# A nanobody against a fungal RING-type E3 ubiquitin transferase

The target was a RING-type E3 ubiquitin transferase from Syncephalis pseudoplumigaleata, possibly a single domain of it. Its site was a helical surface in the C-terminal half of the sequence, faced by the loops of a 126-residue nanobody.

Target sequence: MTSSAGAADAHNQADSHKRRGNELYTAQRYEDAIREYSTAIIQNPRVIAYYTNRALCYQKLEAYAAMEQDCRRAIEIDQHSGK

Starting nanobody: EVQLVESGGGLVQAGDSLRLSCTASGRTSSIIGAAWFRQAPGKEREFVSVIVVRVGVADYADSVRGRFSISADSAKNTVYLQMNSLKPEDTAVYYCAVALSFTAFSFRSPEGYDHWGQGTQVTVSS

Predicted structure:
Amino acid sequence: MTSSAGAADAHNQADSHKRRGNELYTAQRYEDAIREYSTAIIQNPRVIAYYTNRALCYQKLEAYAAMEQDCRRAIEIDQHSGK
Amino acid sequence: EVQLVESGGGLVQAGDSLRLSCTASGRTSSIIGAAWFRQAPGKEREFVSVIVVRVGVADYADSVRGRFSISADSAKNTVYLQMNSLKPEDTAVYYCAVALSFTAFSFRSPEGYDHWGQGTQVTVSS
């Protein structure tokens, strides 16, 4: 029940955390949304949307240094996805 | 709605420089990113450059990296593409595009952009 099902479950859980983050973002709970997107990233670190969604939270909080780092990470992932 | 107007295209010689401008009007406060694409006759529209306008983070196609530079002037709602060391293979119609959200599969894909300009011709002769 077990290791291979666990890997697929981790990616499904990452997407669930993104969806929860989206709900929190819509509710203007940006710090809470950041925690959900950060959890999604831990579980699946090569998904552009997790970083761009977190960057939007940082933008709302005027945390531009953090926003910049997430945008750079998203771009780095994007540069390699065409391979 | 957002309207985009490109300008600055023209006929130049290999080795020359040219600066393209893309000025946005309408509901521009939602713009998160701006990009340039180009299309030569008989080819698909290809990515040239992108900027995340609020933080100035940029990326470039490998074919133009080191020669082209993208920048934004938010006070003028304008994005620029400085094109140096132009080559005949840079000949294309250049299109400005803007994204209102980060919903694309890729910053480099046309599907990620919500509004497009009508294009400006750049022709580089040898």
């Amino acid at each position: 029940m077990t290791s291979s099902a666990g890997a697929a479950d981790a990616h499904n859980q990452a997407d669930s955390h993104k969806r929860r983050g989206n709900e929190l973002y819509t509710a203007q709970r940006y710090e809470d949304a950041i925690r959900e997107y950060s959890t999604a990233i831990i579980q699946n670190p090569r998904v552009i949307a997790y970083y761009t969604n977190r960057a939007l939270c940082y933008q709302k909080l005027e945390a531009y240094a953090a926003m910049e780092q997430d945008c750079r990470r998203a771009i780095e992932i994007d540069q390699h996805s065409g391979k | 709605e957002v309207q985009l107007v490109e300008s600055g295209g023209g006929l130049v010689q290999a080795g020359d420089s040219l600066r393209l401008s893309c000025t946005a009007s309408g509901r521009t406060s939602s713009i998160i990113g701006a990009a340039w694409f180009r299309q030569a006759p008989g080819k698909e529209r290809e990515f040239v450059s992108v900027i995340v306008v609020r933080v100035g983070v940029a990326d470039y196609a490998d074919s133009v990296r080191g020669r082209f530079s993208i920048s934004a002037d938010s006070a003028k709602n304008t994005v620029y593409l400085q094109m140096n060391s132009l080559k005949p293979e840079d000949t294309a119609v250049y299109y400005c595009a803007v994204a209102l959200s980060f919903t694309a599969f890729s910053f480099r894909s046309p599907e990620g952009y919500d509004h497009w300009g009508q294009g400006t011709q750049v022709t580089v002769s040898s």

Residues are numbered sequentially along each chain, not by an antibody scheme. Binding was never measured; all structures and effects here were predicted by a model. Each candidate carried two replacements in the binder and was compared with the template, the best design up to that point.

## CDR2 and the target's C71–Q79 stretch

The first candidate combined V52→Y in CDR2 with R108→G in CDR3. The binder's V52 had rested on the target's C71, and R108 on its D78. The model suggested that the pair left affinity far lower than before, and it found no reliable pose. Tyrosine may have been too large for the space over C71, while glycine removed a positive side chain beside an acidic one.

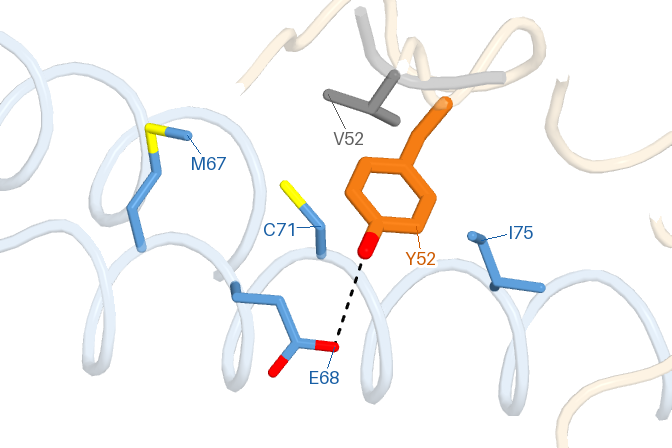
V52→Y near the target's M67, E68, C71 and I75, with the old side chain gray, the new one orange and target residues blue. The close-ups each come from a single predicted structure, whose polar contacts are dashed; a bond that most other predictions lack is treated as absent in the text.

V57→M and D59→Q both altered CDR2. V57 had covered the target's E68, C71, R72 and I75, while D59 lay against I75 and hydrogen-bonded to Q79. The variant was predicted to bind much less strongly than the template. It adopted a different pose, with the methionine on the target's T52, A55, L56 and C71 and the glutamine on M67. The original side chains may have helped fix the loop's position along the helix.

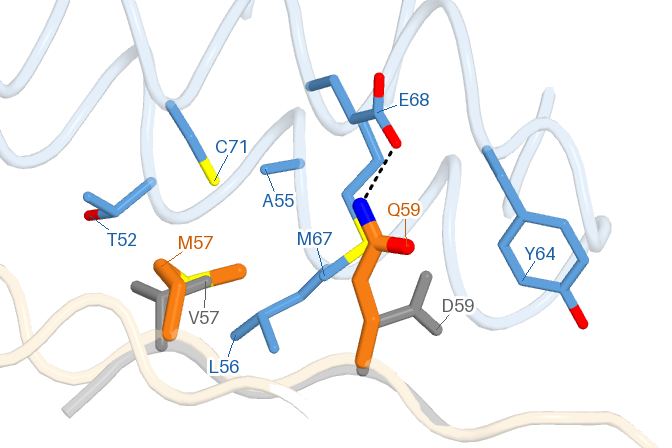
V57→M and D59→Q, with the two designs superimposed, near the target's T52, L56, M67 and C71.

V57→Y changed the same valine, this time with F107→E in CDR3. F107 had lain across the target's A74, I75 and D78, its backbone hydrogen-bonded to D78. With these introduced, predicted affinity fell steeply, and the binder's placement became uncertain. Glutamate probably suited this spot poorly, bringing negative charge to a partly nonpolar patch beside D78, though the bulky tyrosine could also have contributed.

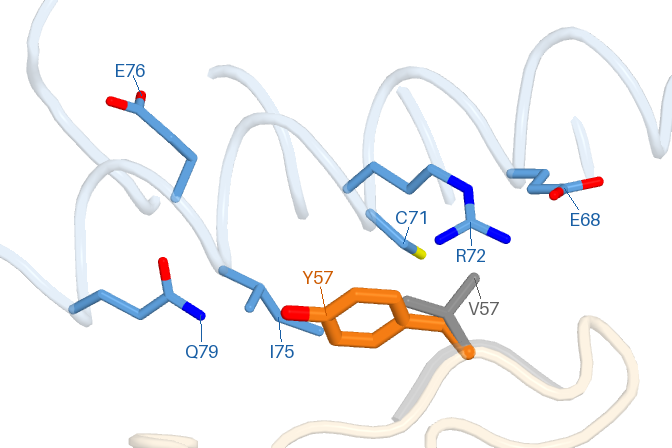
V57→Y, overlaid on the template's pose, near the target's E68, C71, R72 and I75.

## The target's T52–E68 flank

The next candidate paired I32→Y in CDR1 with V55→P in CDR2. I32 had only grazed the target's L56, whereas V55 sat against Y64, M67 and E68. The model estimated that binding was greatly diminished, and it offered no dependable complex. Proline restricts the backbone and may have bent CDR2 away from the helix, or tyrosine may have crowded the edge of the site.

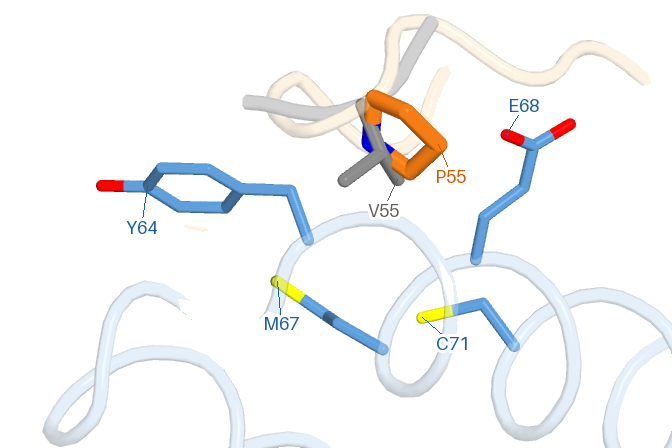
V55→P, overlaid on the template's pose, beside the target's Y64, M67, E68 and C71.

R54→Q in CDR2 came with F102→S in CDR3. R54 had brushed the target's Q59 and M67, and F102 had covered T52 and L56. Together they left the nanobody a much weaker predicted binder, without a settled pose. Serine could hardly replace a phenyl ring's nonpolar surface, which seemed the likelier cost.

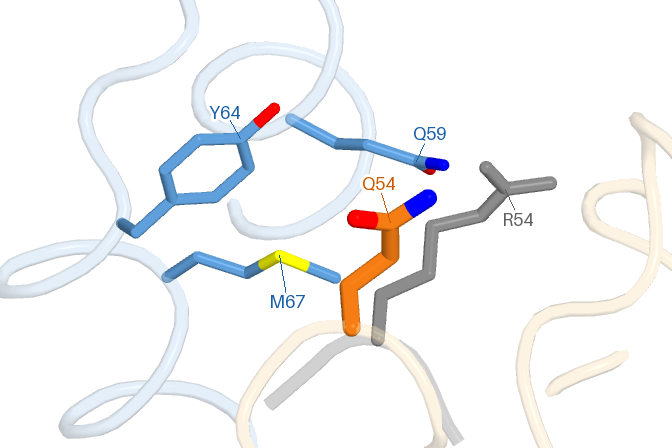
R54→Q beside the target's Q59, Y64 and M67.

R54→A shortened that same lightly engaged arginine, while D59→I replaced the aspartate bonded to the target's Q79. The model put affinity far below the template's and could not place the binder with confidence. An isoleucine side chain cannot hydrogen-bond and alanine has little reach, so CDR2 may have lost its hold at both ends.

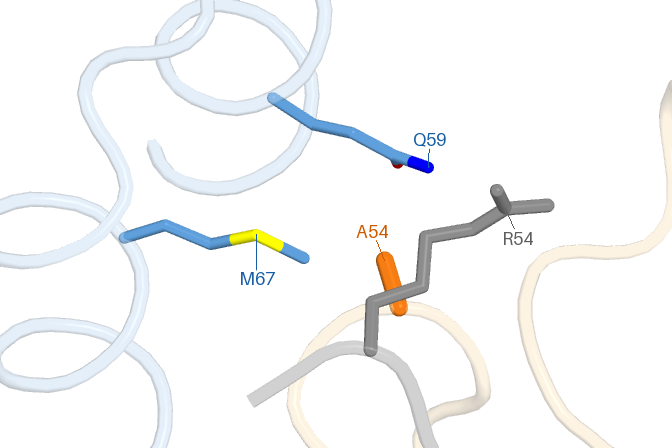
R54→A near the target's Q59 and M67.

## The binder's nonpolar side chains

F105→I and F107→H exchanged two CDR3 phenylalanines. F105 had made only glancing contact with the target's I48 and D78, while F107 lay on A74, I75 and D78. This variant was expected to bind far less strongly, and no trustworthy pose emerged. Histidine kept a ring, but a smaller, more polar one that was probably a poorer partner for A74 and I75.

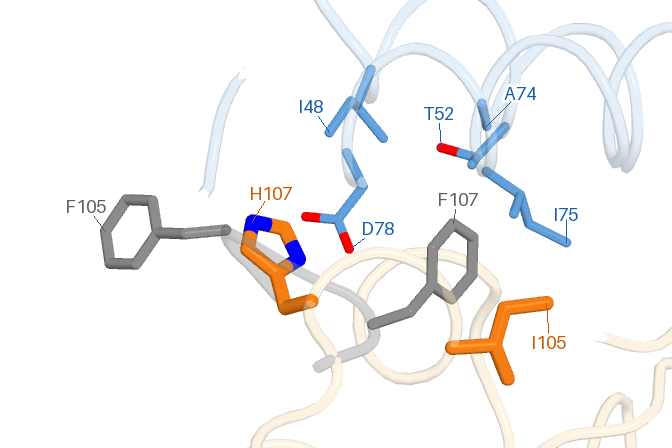
F107→H and F105→I near the target's I48, T52, A74, I75 and D78.

V57→I added one carbon to the valine over the target's C71 and I75, and F102→L trimmed the side chain on T52 and L56. With both in place, computed affinity dropped sharply, and the pose was left unresolved. Both replacements preserved nonpolar character, suggesting that shape mattered at one or both positions.

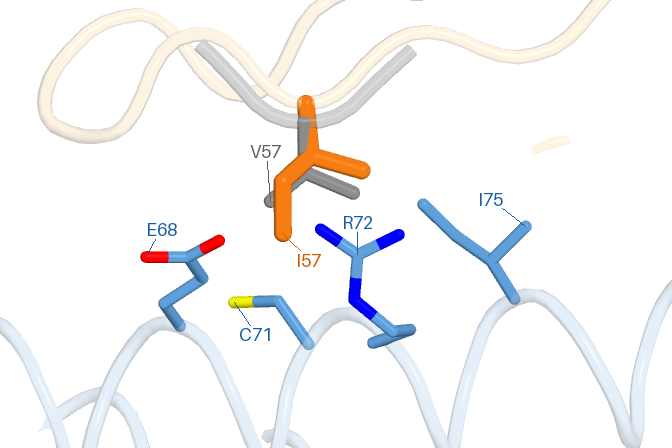
V57→I beside the target's E68, C71, R72 and I75.

I32→V shortened the residue grazing the target's L56, and V52→I lengthened the one on C71. The model estimated that the pair boosted binding, so this candidate became the template. Both residues kept their partners. Elsewhere, the binder's V55 lost contact with the target's Y64, and its D59 came close to the like-charged D78. Isoleucine may have filled the space over C71 better without tyrosine's bulk, but the contacts did not explain the gain.

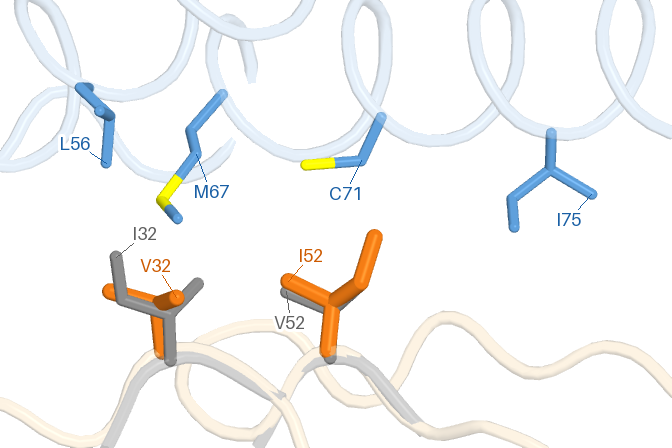
V52→I and I32→V near the target's L56, M67, C71 and I75.

## The edges of the site

V32→H and R54→I followed. V32 had just reached the target's L56, and R54 by then rested on Y64 and M67. The pair left the nanobody a weaker predicted binder, and the template stood. Yet histidine packed against L56 and hydrogen-bonded to Q59, while isoleucine met Q59 and Y64. The binder's I52 also reached the target's I75, F102 reached C71, and R108 gained a backbone hydrogen bond to D78. These additions did not account for the decline, though losing the long, basic side chain on M67 may have mattered.

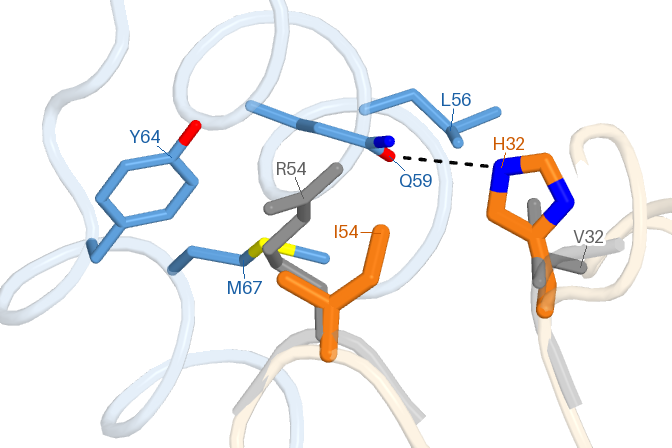
R54→I and V32→H near the target's L56, Q59, Y64 and M67.

In CDR3, F107→Y was joined by R108→K. F107 now touched the target's T52 as well as A74, I75 and D78, while R108 skimmed D78 and Q79. The model suggested a much lower affinity and gave no credible pose. Lysine retained the charge at a peripheral position, so suspicion fell more on tyrosine's hydroxyl, which may not have fitted where the phenyl ring lay.

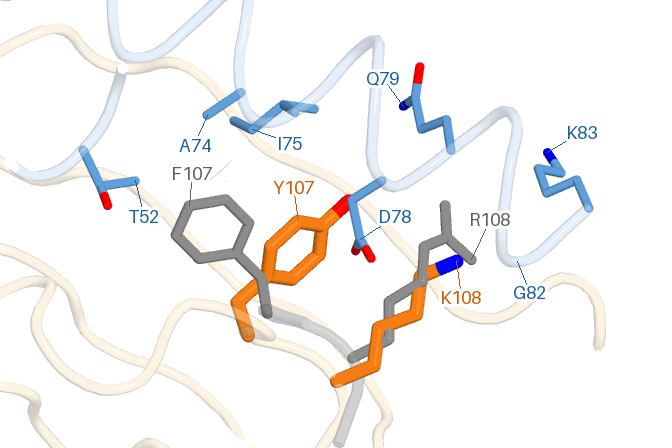
F107→Y and R108→K near the target's T52, A74, I75, D78 and Q79.

G33→L altered a CDR1 residue with no consistent target contact, and F105→L one that barely reached the target's I48 and D78. The variant was predicted to bind more strongly and became the template. Neither leucine added a contact, but the binder's R54 gained a hydrogen bond to the target's Y64. The benefit may have been indirect, through the shape or stiffness of the loops, and could not be assigned to either replacement.

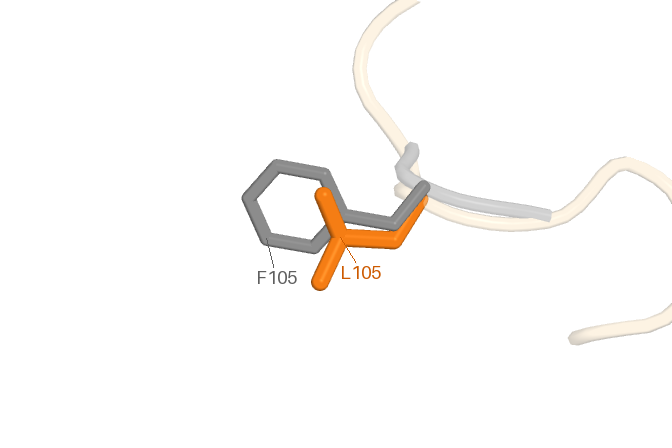
F105→L, with no target residue close enough to be drawn.

V32→R was combined with D59→W. V32 no longer touched the target steadily, while D59 lay on I75 and bonded to Q79, close to the negative charge of D78. With these introduced, modelled affinity fell a long way, and no pose was convincing. Tryptophan removed the like-charge pairing, but it probably sacrificed the Q79 bond and demanded much more room. The arginine's share was unknown.

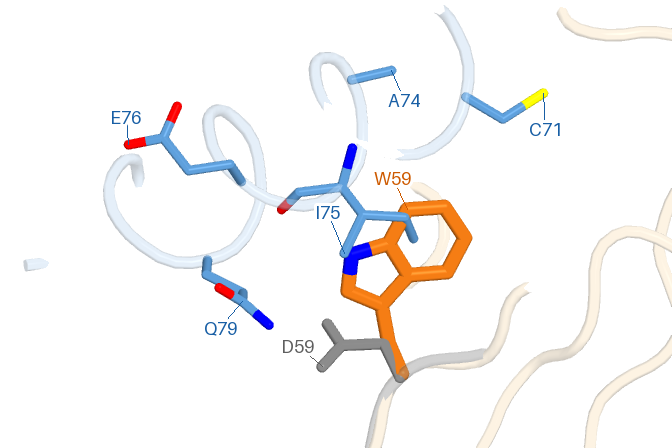
D59→W, overlaid on the template's pose, near the target's A74, I75 and Q79.

R54→K came with L105→Y. R54 had packed against the target's Y64 and M67 and hydrogen-bonded to Y64, and L105 had remained at the fringe of I48 and D78. The model estimated that binding improved, and both replacements were carried forward. Lysine lay along Q59, Y64 and M67 without the hydrogen bond, while tyrosine made no lasting contact. The binder's F107 lost the target's T52, and R108 lost a salt bridge to D78. Lysine's slender, flexible chain may have fitted this flank better while keeping the charge, although the tyrosine could have helped indirectly.

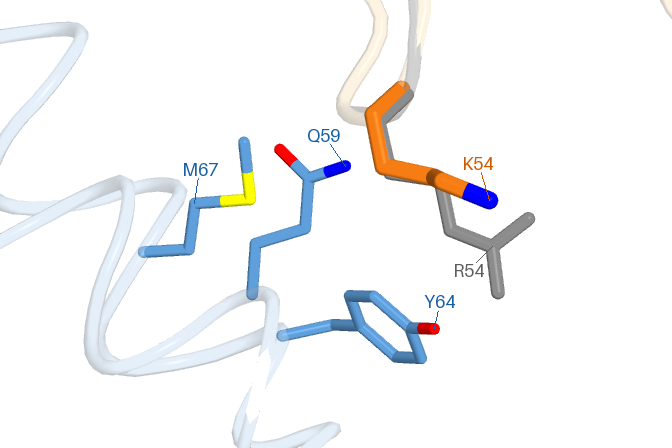
R54→K beside the target's Q59, Y64 and M67.

## The centre of the interface

V55→A and F107→N reduced two well-engaged side chains. V55 had sat on the target's M67, E68 and C71, and F107 on A74, I75 and D78. The result was a far weaker predicted binder with no well-defined pose. Both replacements gave up nonpolar surface, which probably loosened CDR2 and CDR3 together.

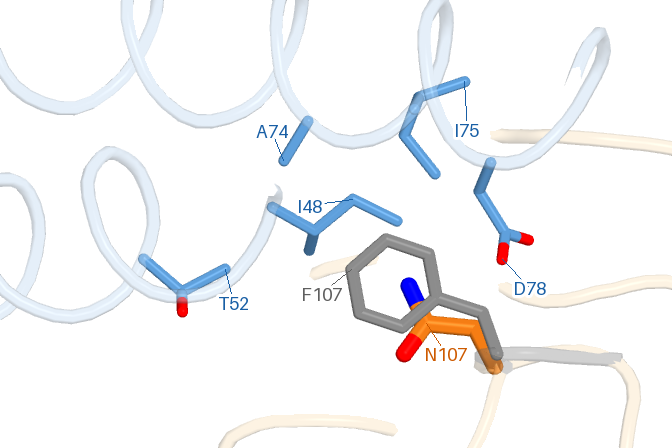
F107→N, overlaid on the template's pose, near the target's T52, A74, I75 and D78.

F102→Y and F107→R changed the rings lying on the target's T52 and L56 and on its A74, I75 and D78, respectively. The model suggested that affinity ended far below the template's, again with no secure placement. Arginine might have paired with D78, but was probably a poor cover for A74 and I75, and tyrosine brought a polar group toward L56.

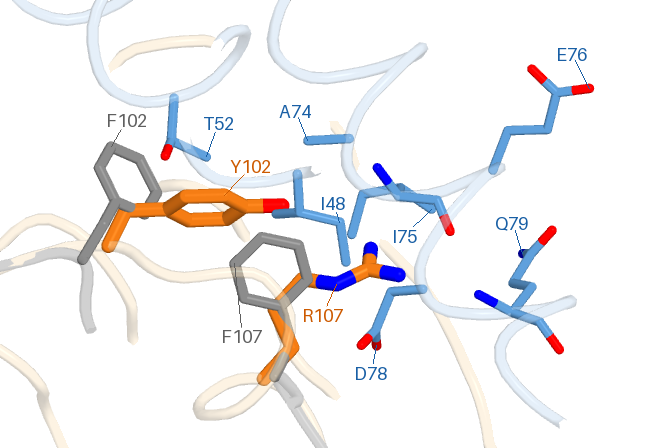
F107→R and F102→Y, overlaid on the template's pose, near the target's T52, A74, I75 and D78.

## What the target favored

The best design was the template reached with R54→K and L105→Y. It differed from the start by I32→V, G33→L, V52→I, R54→K and F105→Y, and was predicted to bind far better, with a confidently modelled interface.

Final nanobody: EVQLVESGGGLVQAGDSLRLSCTASGRTSSIVLAAWFRQAPGKEREFVSVIIVKVGVADYADSVRGRFSISADSAKNTVYLQMNSLKPEDTAVYYCAVALSFTAYSFRSPEGYDHWGQGTQVTVSS

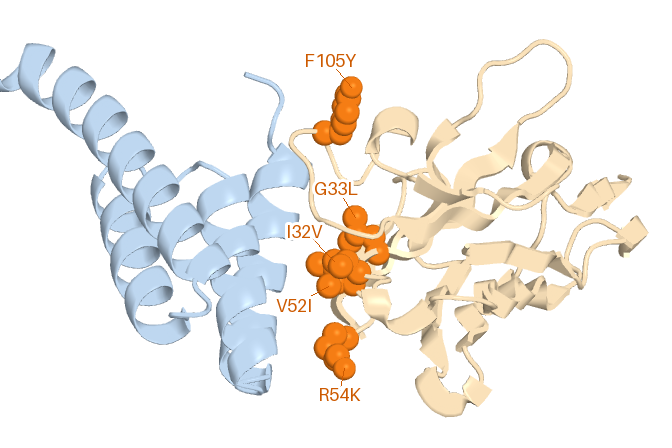
The final complex, with the target pale blue, the binder pale orange and side chains that differ from the start as orange spheres.

The predictions favored compact, branched nonpolar side chains along the target's M67–I75 stretch: the binder's I52 on C71 and I75, V55 on M67, E68 and C71, and V57 on C71, R72 and I75. They favored phenylalanine at binder position 102, over T52 and L56, and at 107, over A74 and I75. Around this core, the binder's K54 supplied a long, basic chain along Q59, Y64 and M67, D59 hydrogen-bonded to Q79, and both S106 and the F107 backbone bonded to D78.

Every candidate that altered binder position 55, 57, 59, 102 or 107 fared much worse in the model, although each carried a second replacement, so no single effect was isolated. The predictions argued against polar or charged substitutes for the two phenylalanines, large aromatics in CDR2, and assuming that similar side chains were interchangeable in the core. They left room for modest changes at binder positions 52 and 54 and at the peripheral positions 32, 33 and 105, where added contacts alone were no guide to stronger predicted binding.